Q: The target is a nucleoside deaminase from Micrococcales, possibly a single domain of it.

Target sequence: MLREWTETGLAAALREAEDGVAEGGMPFGAAILHGGEVIALGRNRQVQRGDFLAHAETEAIRDCIERHGRVPEGAVLVATEGPCAMCAGAALITGVRSAIVGEVHHFAGHVSQLRTEGVHVEIVDDRACIDLVTRFRADHADLWARYSAG

Starting minibinder: QPPPFPQLKTPEAREEYRRQRARESFRKIEELMRKLEENGGGDTPENRKIRADIRYYFLQVDRALKRIDDPELVRRYERLRREFEELERRR

This is the structural model for those sequences.
């Protein structure tokens, strides 16, 4: 996997997270890569939609399926934060075999579940992803307490 | 700590933010299409990346426009889509 794909995917996912926060939501974003190109996007919309299940990863997967009919073979799920159990399951049932995770400092997620099922997972420890959540938690502790998985 | 990490509070402010982000993406598309034309539009590694970036910004705008009612921005999006398709047809 080229480092350029990782940088491209995380930048797209991070923009989703930042735009989501600006709109009043939680600081989580996702993207789907295929062939080094961003083909779908998602952001957490739990606050905006009043829906505790409205996670960035599932939005990105849904966006991908709507645009392309499926998650194509060789697609990479990119998330700014470790995916929860629900999102890991959504990735598995839609055929995701590779994932890039921006950081697990604030939430470890269910990376082990994905790896057990044979998904390759790269954890980047990306400073921008870590710092976004650090700043959000400092400025919006009430939202974090209400809507975060951790 | 850096300055507070503000969130927009009204539907109107959130919609204007989406418009501004869409306009940013439009400018990027226009800039990248000019660069593609200056390069001659061939199938080179640089041009493949430019094309992928153009498609990415179209994806950004498409998602933003689903959440705003702005016919002028929709018309601009459709015009740029047609221009890009014509540019690709000529290569």
């Amino acid at each position: 996997m080229l480092r350029e794909w990782t940088e491209t995917g995380l930048a797209a996912a991070l923009r989703e997270a930042e735009d989501g926060v600006a709109e009043g939501g939680m600081p989580f974003g996702a993207a789907i890569l295929h062939g080094g190109e961003v083909i779908a996007l998602g952001r957490n919309r739990q606050v905006q939609r009043g829906d505790f299940l409205a996670h960035a990863e599932t939005e990105a997967i849904r966006d991908c399926i709507e645009r392309h009919g499926r998650v194509p073979e060789g697609a990479v799920l990119v998330a700014t934060e470790g995916p929860c159990a629900m999102c890991a399951g959504a990735a598995l049932i839609t055929g995701v075999r590779s994932a890039i995770v921006g950081e697990v400092h604030h939430f470890a997620g269910h990376v082990s579940q994905l790896r057990t099922e044979g998904v390759h997972v790269e954890i980047v420890d990306d400073r921008a992803c870590i710092d976004l959540v650090t700043r959000f938690r400092a400025d919006h502790a009430d939202l974090w307490a209400r809507y975060s998985a951790g | 700590q850096p300055p507070p990490f503000p969130q927009l509070k009204t539907p109107e402010a959130r919609e204007e933010y989406r418009r501004q982000r869409a306009r940013e993406s439009f400018r990027k598309i226009e800039e990248l299409m000019r660069k593609l034309e200056e390069n001659g539009g061939g199938d080179t590694p640089e041009n493949r990346k430019i094309r992928a970036d153009i498609r990415y910004y179209f994806l950004q705008v498409d998602r933003a426009l689903k959440r705003i009612d702005d016919p002028e921005l929709v018309r601009r999006y459709e015009r740029l889509r047609r221009e890009f398709e014509e540019l690709e047809r000529r290569r």

A: Every structure and binding outcome here is a computed prediction, and none comes from an assay.

Q: The first variant changes binder Pro2 to Ser, Pro6 to Tyr and Tyr56 to Arg. On the target, Pro2 touches Arg135, Pro6 grazes Val21 and Ala22, and Tyr56 lies against Ala12, Val38 and Leu41. What happens?

A: Predicted binding is much weaker, with no reliable placement of the binder. Arginine seems a poor match for that hydrophobic patch, but the three changes cannot be separated here. The starting design remains the current lead.

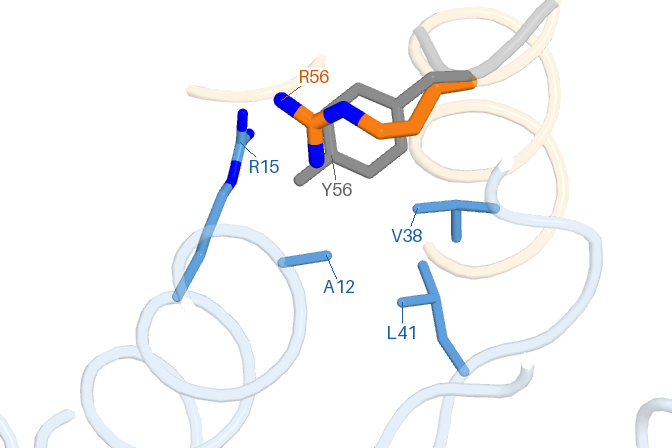
Tyr56 to Arg, overlaid on the earlier pose near target Ala12, Val38 and Leu41, with the old side chain gray, the new one orange and the target blue. These views use one predicted model apiece and draw its polar contacts as dashes; the text counts only contacts that most of the models share.

Q: Binder loop residue Gln7 touches target Val21, Gly24 and His140, and hydrogen-bonds to the backbone of Val21 and Gly25. What about Gln7 to Met?

A: This is predicted to strengthen binding, and it becomes the current lead. Met7 rests against target Gly24, His140 and Leu143, while binder Phe5 loses its hold on target Phe136 and Asp139. Reaching Leu143 with a flexible, nonpolar chain may outweigh the lost hydrogen bonds.

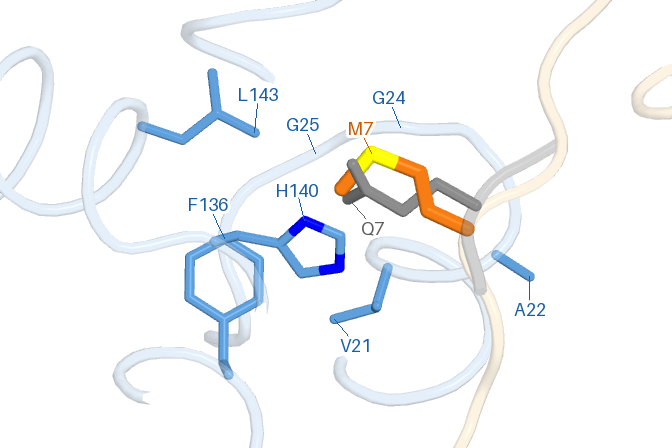
Gln7 to Met, with target Gly24, His140 and Leu143.

Q: In the same loop, Phe5 now contacts target Glu18, Val21 and Leu132. How does Phe5 to Val fare?

A: Predicted binding is about the same, so Phe5 stays. Valine meets target Ala22 instead, suggesting the ring is not essential.

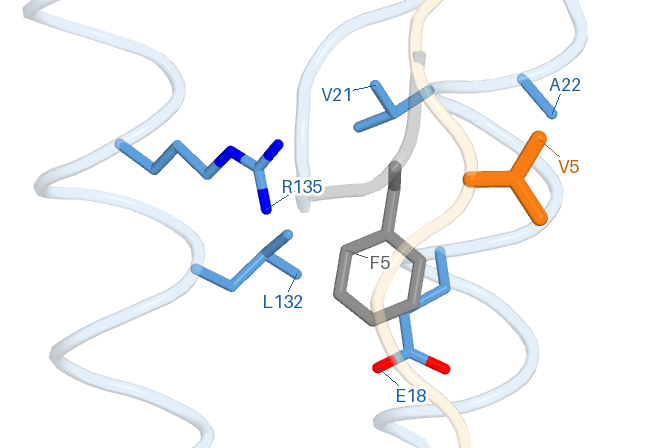
Phe5 to Val, with target Glu18, Val21, Ala22 and Leu132.

Q: Binder Leu8 touches target Ala22, and their backbones share a hydrogen bond. And Leu8 to Pro?

A: It underperforms badly in silico, yields no dependable pose and is dropped. Proline has no amide hydrogen and restricts the backbone, which may unsettle the loop in this particular design.

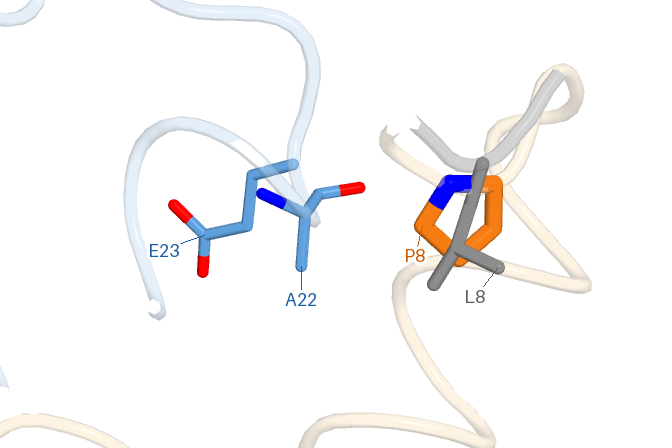
Leu8 to Pro, overlaid on the earlier pose beside target Ala22 and Glu23.

Q: Binder Pro4 only brushes target Arg135. What does Pro4 to Ser do?

A: Predicted binding holds level, and Pro4 stays. Serine hydrogen-bonds to target Asp139, but an exposed bond may gain little over bonding to water.

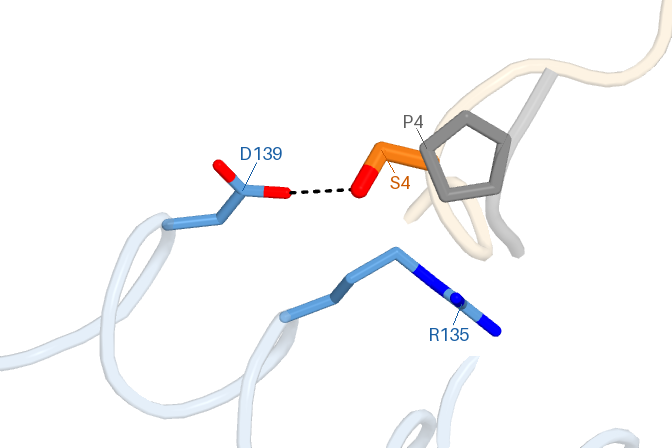
Pro4 to Ser, with target Arg135 and Asp139.

Q: Next come binder Leu8 to Met, Arg14 to Lys and Tyr57 to Leu. Leu8 holds target Ala22, Arg14 in the first helix touches target Glu23 and hydrogen-bonds to its backbone, and Tyr57 in the second skims target Arg15.

A: The variant performs on a par in silico and is not kept. Met8 preserves the backbone bond, Lys14 reproduces the arginine's contacts, and Leu57 makes no lasting contact. The retained hydrogen bonds may explain the tolerance.

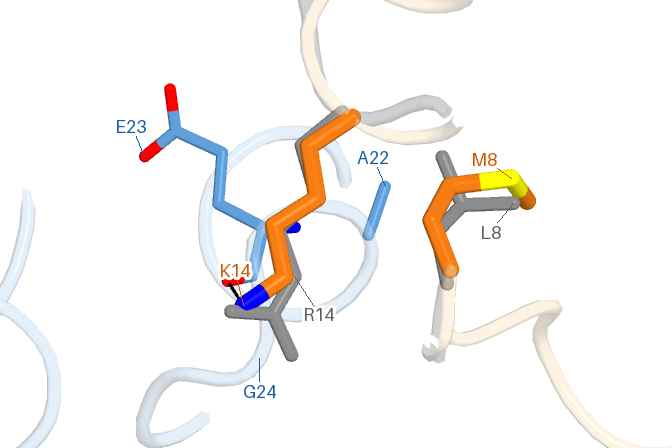
Arg14 to Lys and Leu8 to Met, with target Ala22, Glu23 and Gly24.

Q: What about Tyr56 to Arg alone, where the binder's second helix meets target Ala12, Val38 and Leu41?

A: It is predicted to weaken binding sharply, leaving no credible pose, so Tyr56 stays. This change could by itself account for the first variant's result. The patch probably favors a broad ring over a charge that is costly to bury.

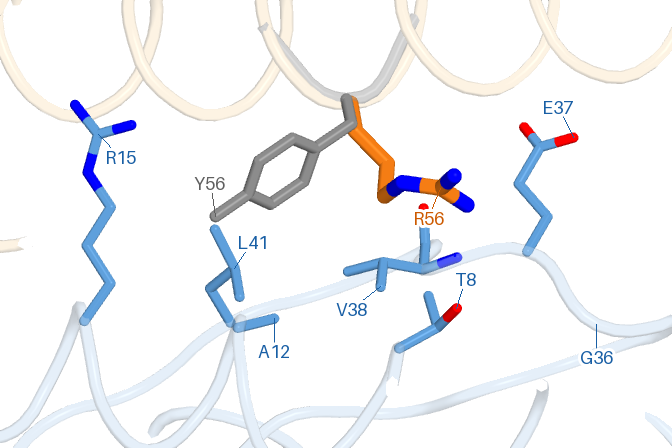
Tyr56 to Arg, overlaid on the earlier pose near target Ala12, Arg15, Val38 and Leu41.

Q: Binder Met7 sits against target Gly24, His140 and Leu143. How does Met7 to Ile compare?

A: Predicted binding is weaker, and Met7 stays. Isoleucine keeps Gly24 and His140 but misses Leu143. The shorter, branched chain suggests that reach matters as well as nonpolar character.

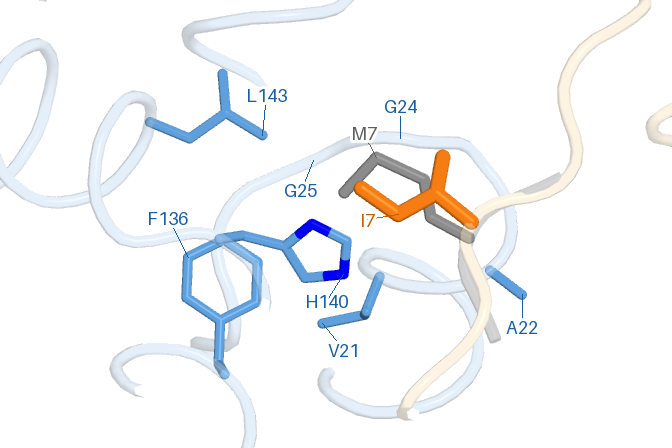
Met7 to Ile, with target Gly24, His140 and Leu143.

Q: In the second helix, binder Ala52 rests on target Glu37. And Ala52 to Ser?

A: Predicted binding is essentially unchanged, so Ala52 stays. Serine only grazes Glu37, while binder Gln60 gains a hydrogen bond to target Glu16. Either small side chain seems acceptable.

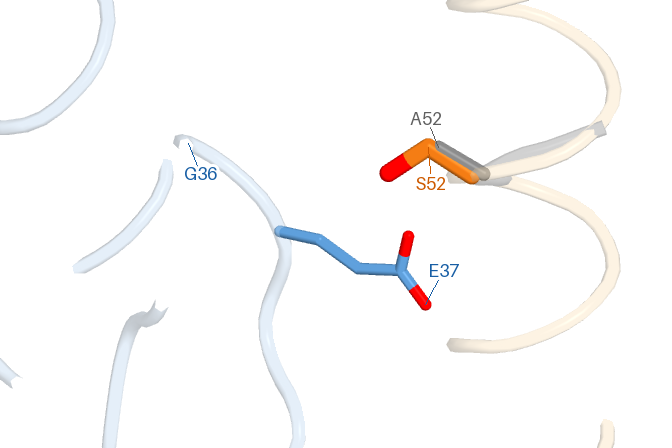
Ala52 to Ser, with target Gly36 and Glu37.

Q: Now binder Pro4 to Arg, Arg14 to Gln and Leu59 to Lys. On the target, Pro4 brushes Arg135, Arg14 bonds to the Glu23 backbone, and Leu59 covers Val38, Ile39, Ala40, Leu41 and Arg67.

A: The variant underperforms by a wide margin in silico, has no trustworthy pose and is discarded. Lysine on a largely hydrophobic strand, near a target arginine, is a plausible cause, though the other changes may contribute.

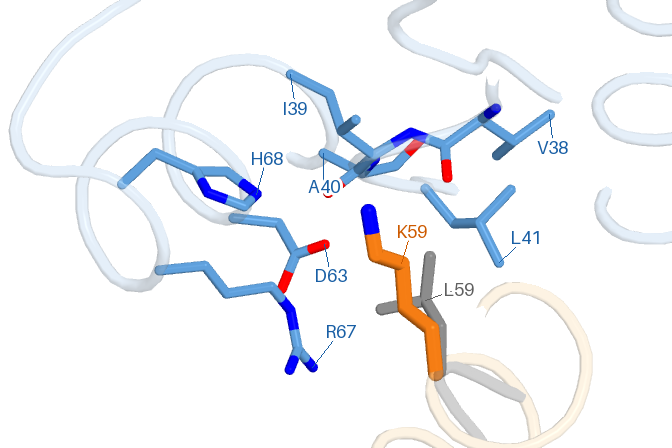
Leu59 to Lys, overlaid on the earlier pose near target Val38, Ile39, Ala40, Leu41 and Arg67.

Q: What about Arg14 to Phe alone, at the binder's contact and backbone hydrogen bond with target Glu23?

A: Predicted binding is far weaker, so Arg14 stays. The ring still touches Glu23 but cannot donate the hydrogen bond, and binder Leu59 loses target Val38. Since lysine was tolerated, this site likely favors a long, positively charged donor.

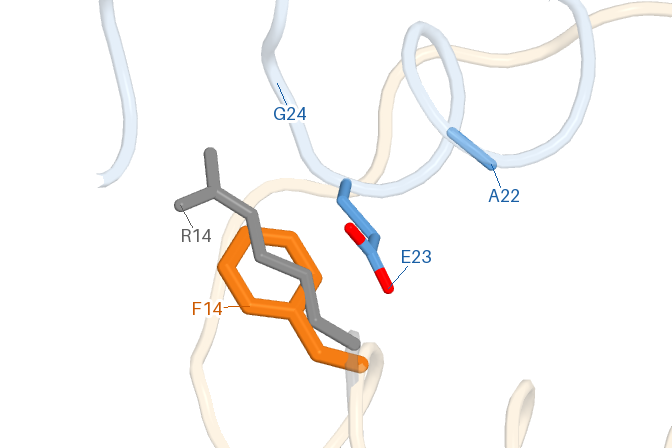
Arg14 to Phe, with target Ala22, Glu23 and Gly24.

Q: Binder Pro6 makes only glancing contact with target Val21 and Ala22. What follows from Pro6 to Phe?

A: It is predicted to weaken binding greatly and is not kept. The pose shifts, placing Phe6 against target Gly24 and Val47. Binder Met7 loses target Gly24 and His140, and binder Phe5 loses target Leu132. New salt bridges form elsewhere, but apparently cannot make up for the displaced loop.

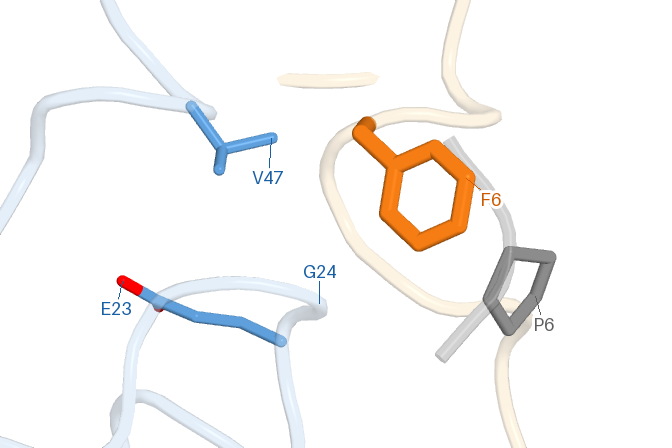
Pro6 to Phe, with the old binder overlaid on the new pose near target Glu23, Gly24 and Val47.

Q: Another variant combines binder Pro6 to Lys, Ser25 to Asp and Arg67 to Ile. Pro6 grazes target Val21 and Ala22, Ser25 hydrogen-bonds to target Arg15, and binder Arg67 lies against the like-charged target Arg45.

A: It outperforms in silico and becomes the current lead, with all three changes carried forward. Lys6 keeps the same light contacts, Asp25 forms a salt bridge with Arg15, and Ile67 only skims Arg45. Adding a charge pair and removing a repulsion could both help, but no change is isolated.

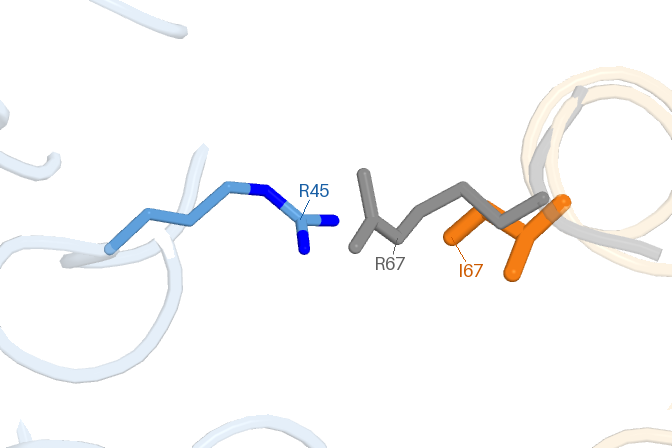
Arg67 to Ile, with target Arg45.

Q: In this design, binder Phe5 contacts target Leu132 and Arg135. How does Phe5 to Val do here?

A: Predicted binding is again comparable, and Phe5 stays. Valine meets target Glu18 and Val21, while binder Pro4 picks up target Arg135 and binder Met7 picks up target Phe136. The neighbors seem able to compensate.

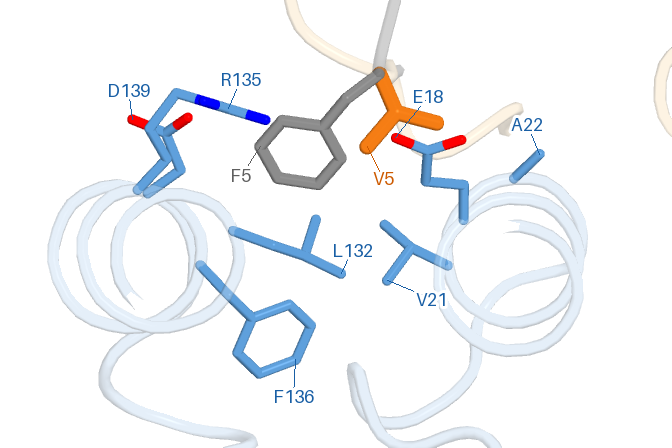
Phe5 to Val, with target Glu18, Val21, Leu132 and Arg135.

Q: Binder Arg18, in the first helix, now has only slight contact with target Glu23. And Arg18 to Phe?

A: It ties in silico and is not adopted. The ring lies against target Asp19 and Glu23, and binder Arg21 gains a salt bridge to target Glu18, but binder Leu59 loses target Val38. These shifts may cancel out.

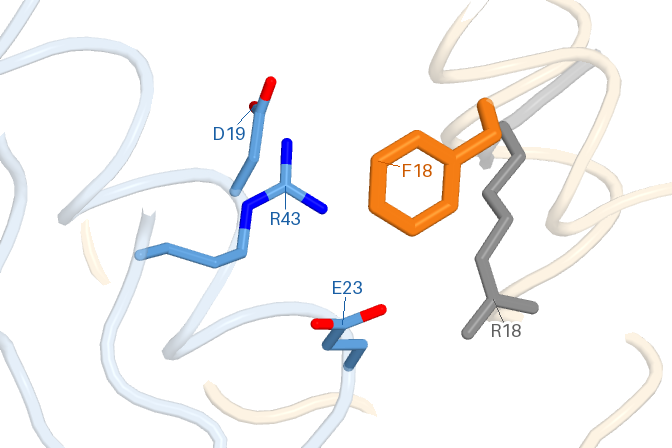
Arg18 to Phe, with target Asp19, Glu23 and Arg43.

Q: Consider binder Pro3 to Ala, Lys6 to His and Lys49 to Asn. Pro3 has no persistent target contact, Lys6 grazes target Val21 and Ala22, and Lys49 brushes target Glu4.

A: Predicted binding is much weaker, so the current lead stands. His6 just reaches Ala22, while Ala3 and Asn49 have no stable partners. The contacts do not explain so large a drop, although every ring tried in place of Pro6 or Lys6 belongs to a poorly performing variant.

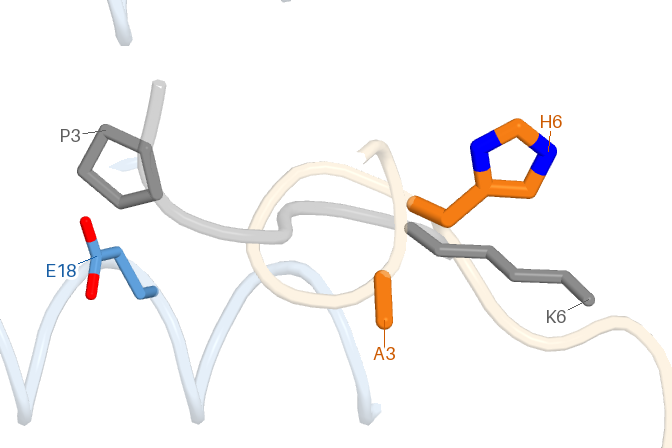
Lys6 to His and Pro3 to Ala, with target Glu18.

Q: What about binder Leu8 to Pro, Arg18 to Phe and Gln60 to Ala? On the target, Leu8 touches Ala22 and bonds to its backbone, Arg18 grazes Glu23, and Gln60 contacts Arg15 and Leu41.

A: Predicted binding is about level, and the variant is not kept. Pro8 touches Ala22 without the hydrogen bond, Phe18 covers target Asp19, Ala22 and Glu23, and Ala60 makes only faint contact. Binder Arg14 gains a bond to the Ala22 backbone, which may compensate. Proline's earlier cost therefore seems to depend on the surrounding sequence.

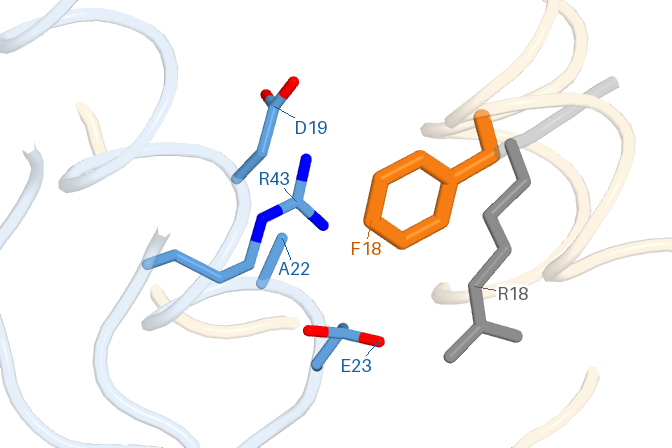
Arg18 to Phe, with target Asp19, Ala22, Glu23 and Arg43.

Q: Which design comes out best overall?

A: The one carrying Pro6 to Lys, Gln7 to Met, Ser25 to Asp and Arg67 to Ile. It outperforms the start in silico, and its interface is modelled with confidence.

Final sequence: QPPPFKMLKTPEAREEYRRQRAREDFRKIEELMRKLEENGGGDTPENRKIRADIRYYFLQVDRALKIIDDPELVRRYERLRREFEELERRR

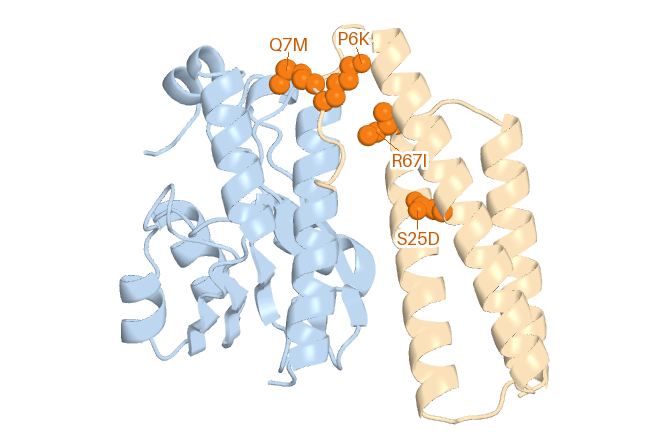
The final complex, with the target pale blue, the binder pale orange and side chains differing from the start as orange spheres.

Q: What does this target want from a binder?

A: The predictions favor hydrophobic cover over target Ala12 and the Val38 to Leu41 strand, supplied by binder Tyr56 and Leu59, with firmer evidence for Tyr56. In the loop, they favor a long, flexible nonpolar residue at binder position 7 that reaches target Leu143. At position 14 they favor arginine or lysine, bonding to the target's Glu23 backbone.

Complementary charges surround these sites. Binder Arg21 pairs with target Asp19, binder Arg55 with target Glu37, binder Asp62 with target Arg67, and binder Arg63 with target Glu16, Glu59 and Asp63, though none of these is tested directly. An acid facing target Arg15 and a neutral residue facing target Arg45 are favored as part of a combination.

Binder positions 4, 5, 18 and 52 tolerate the single changes tried. The predictions disfavor arginine at 56, phenylalanine at 6 or 14 and isoleucine at 7, and they suggest caution with lysine at 59 and proline at 8.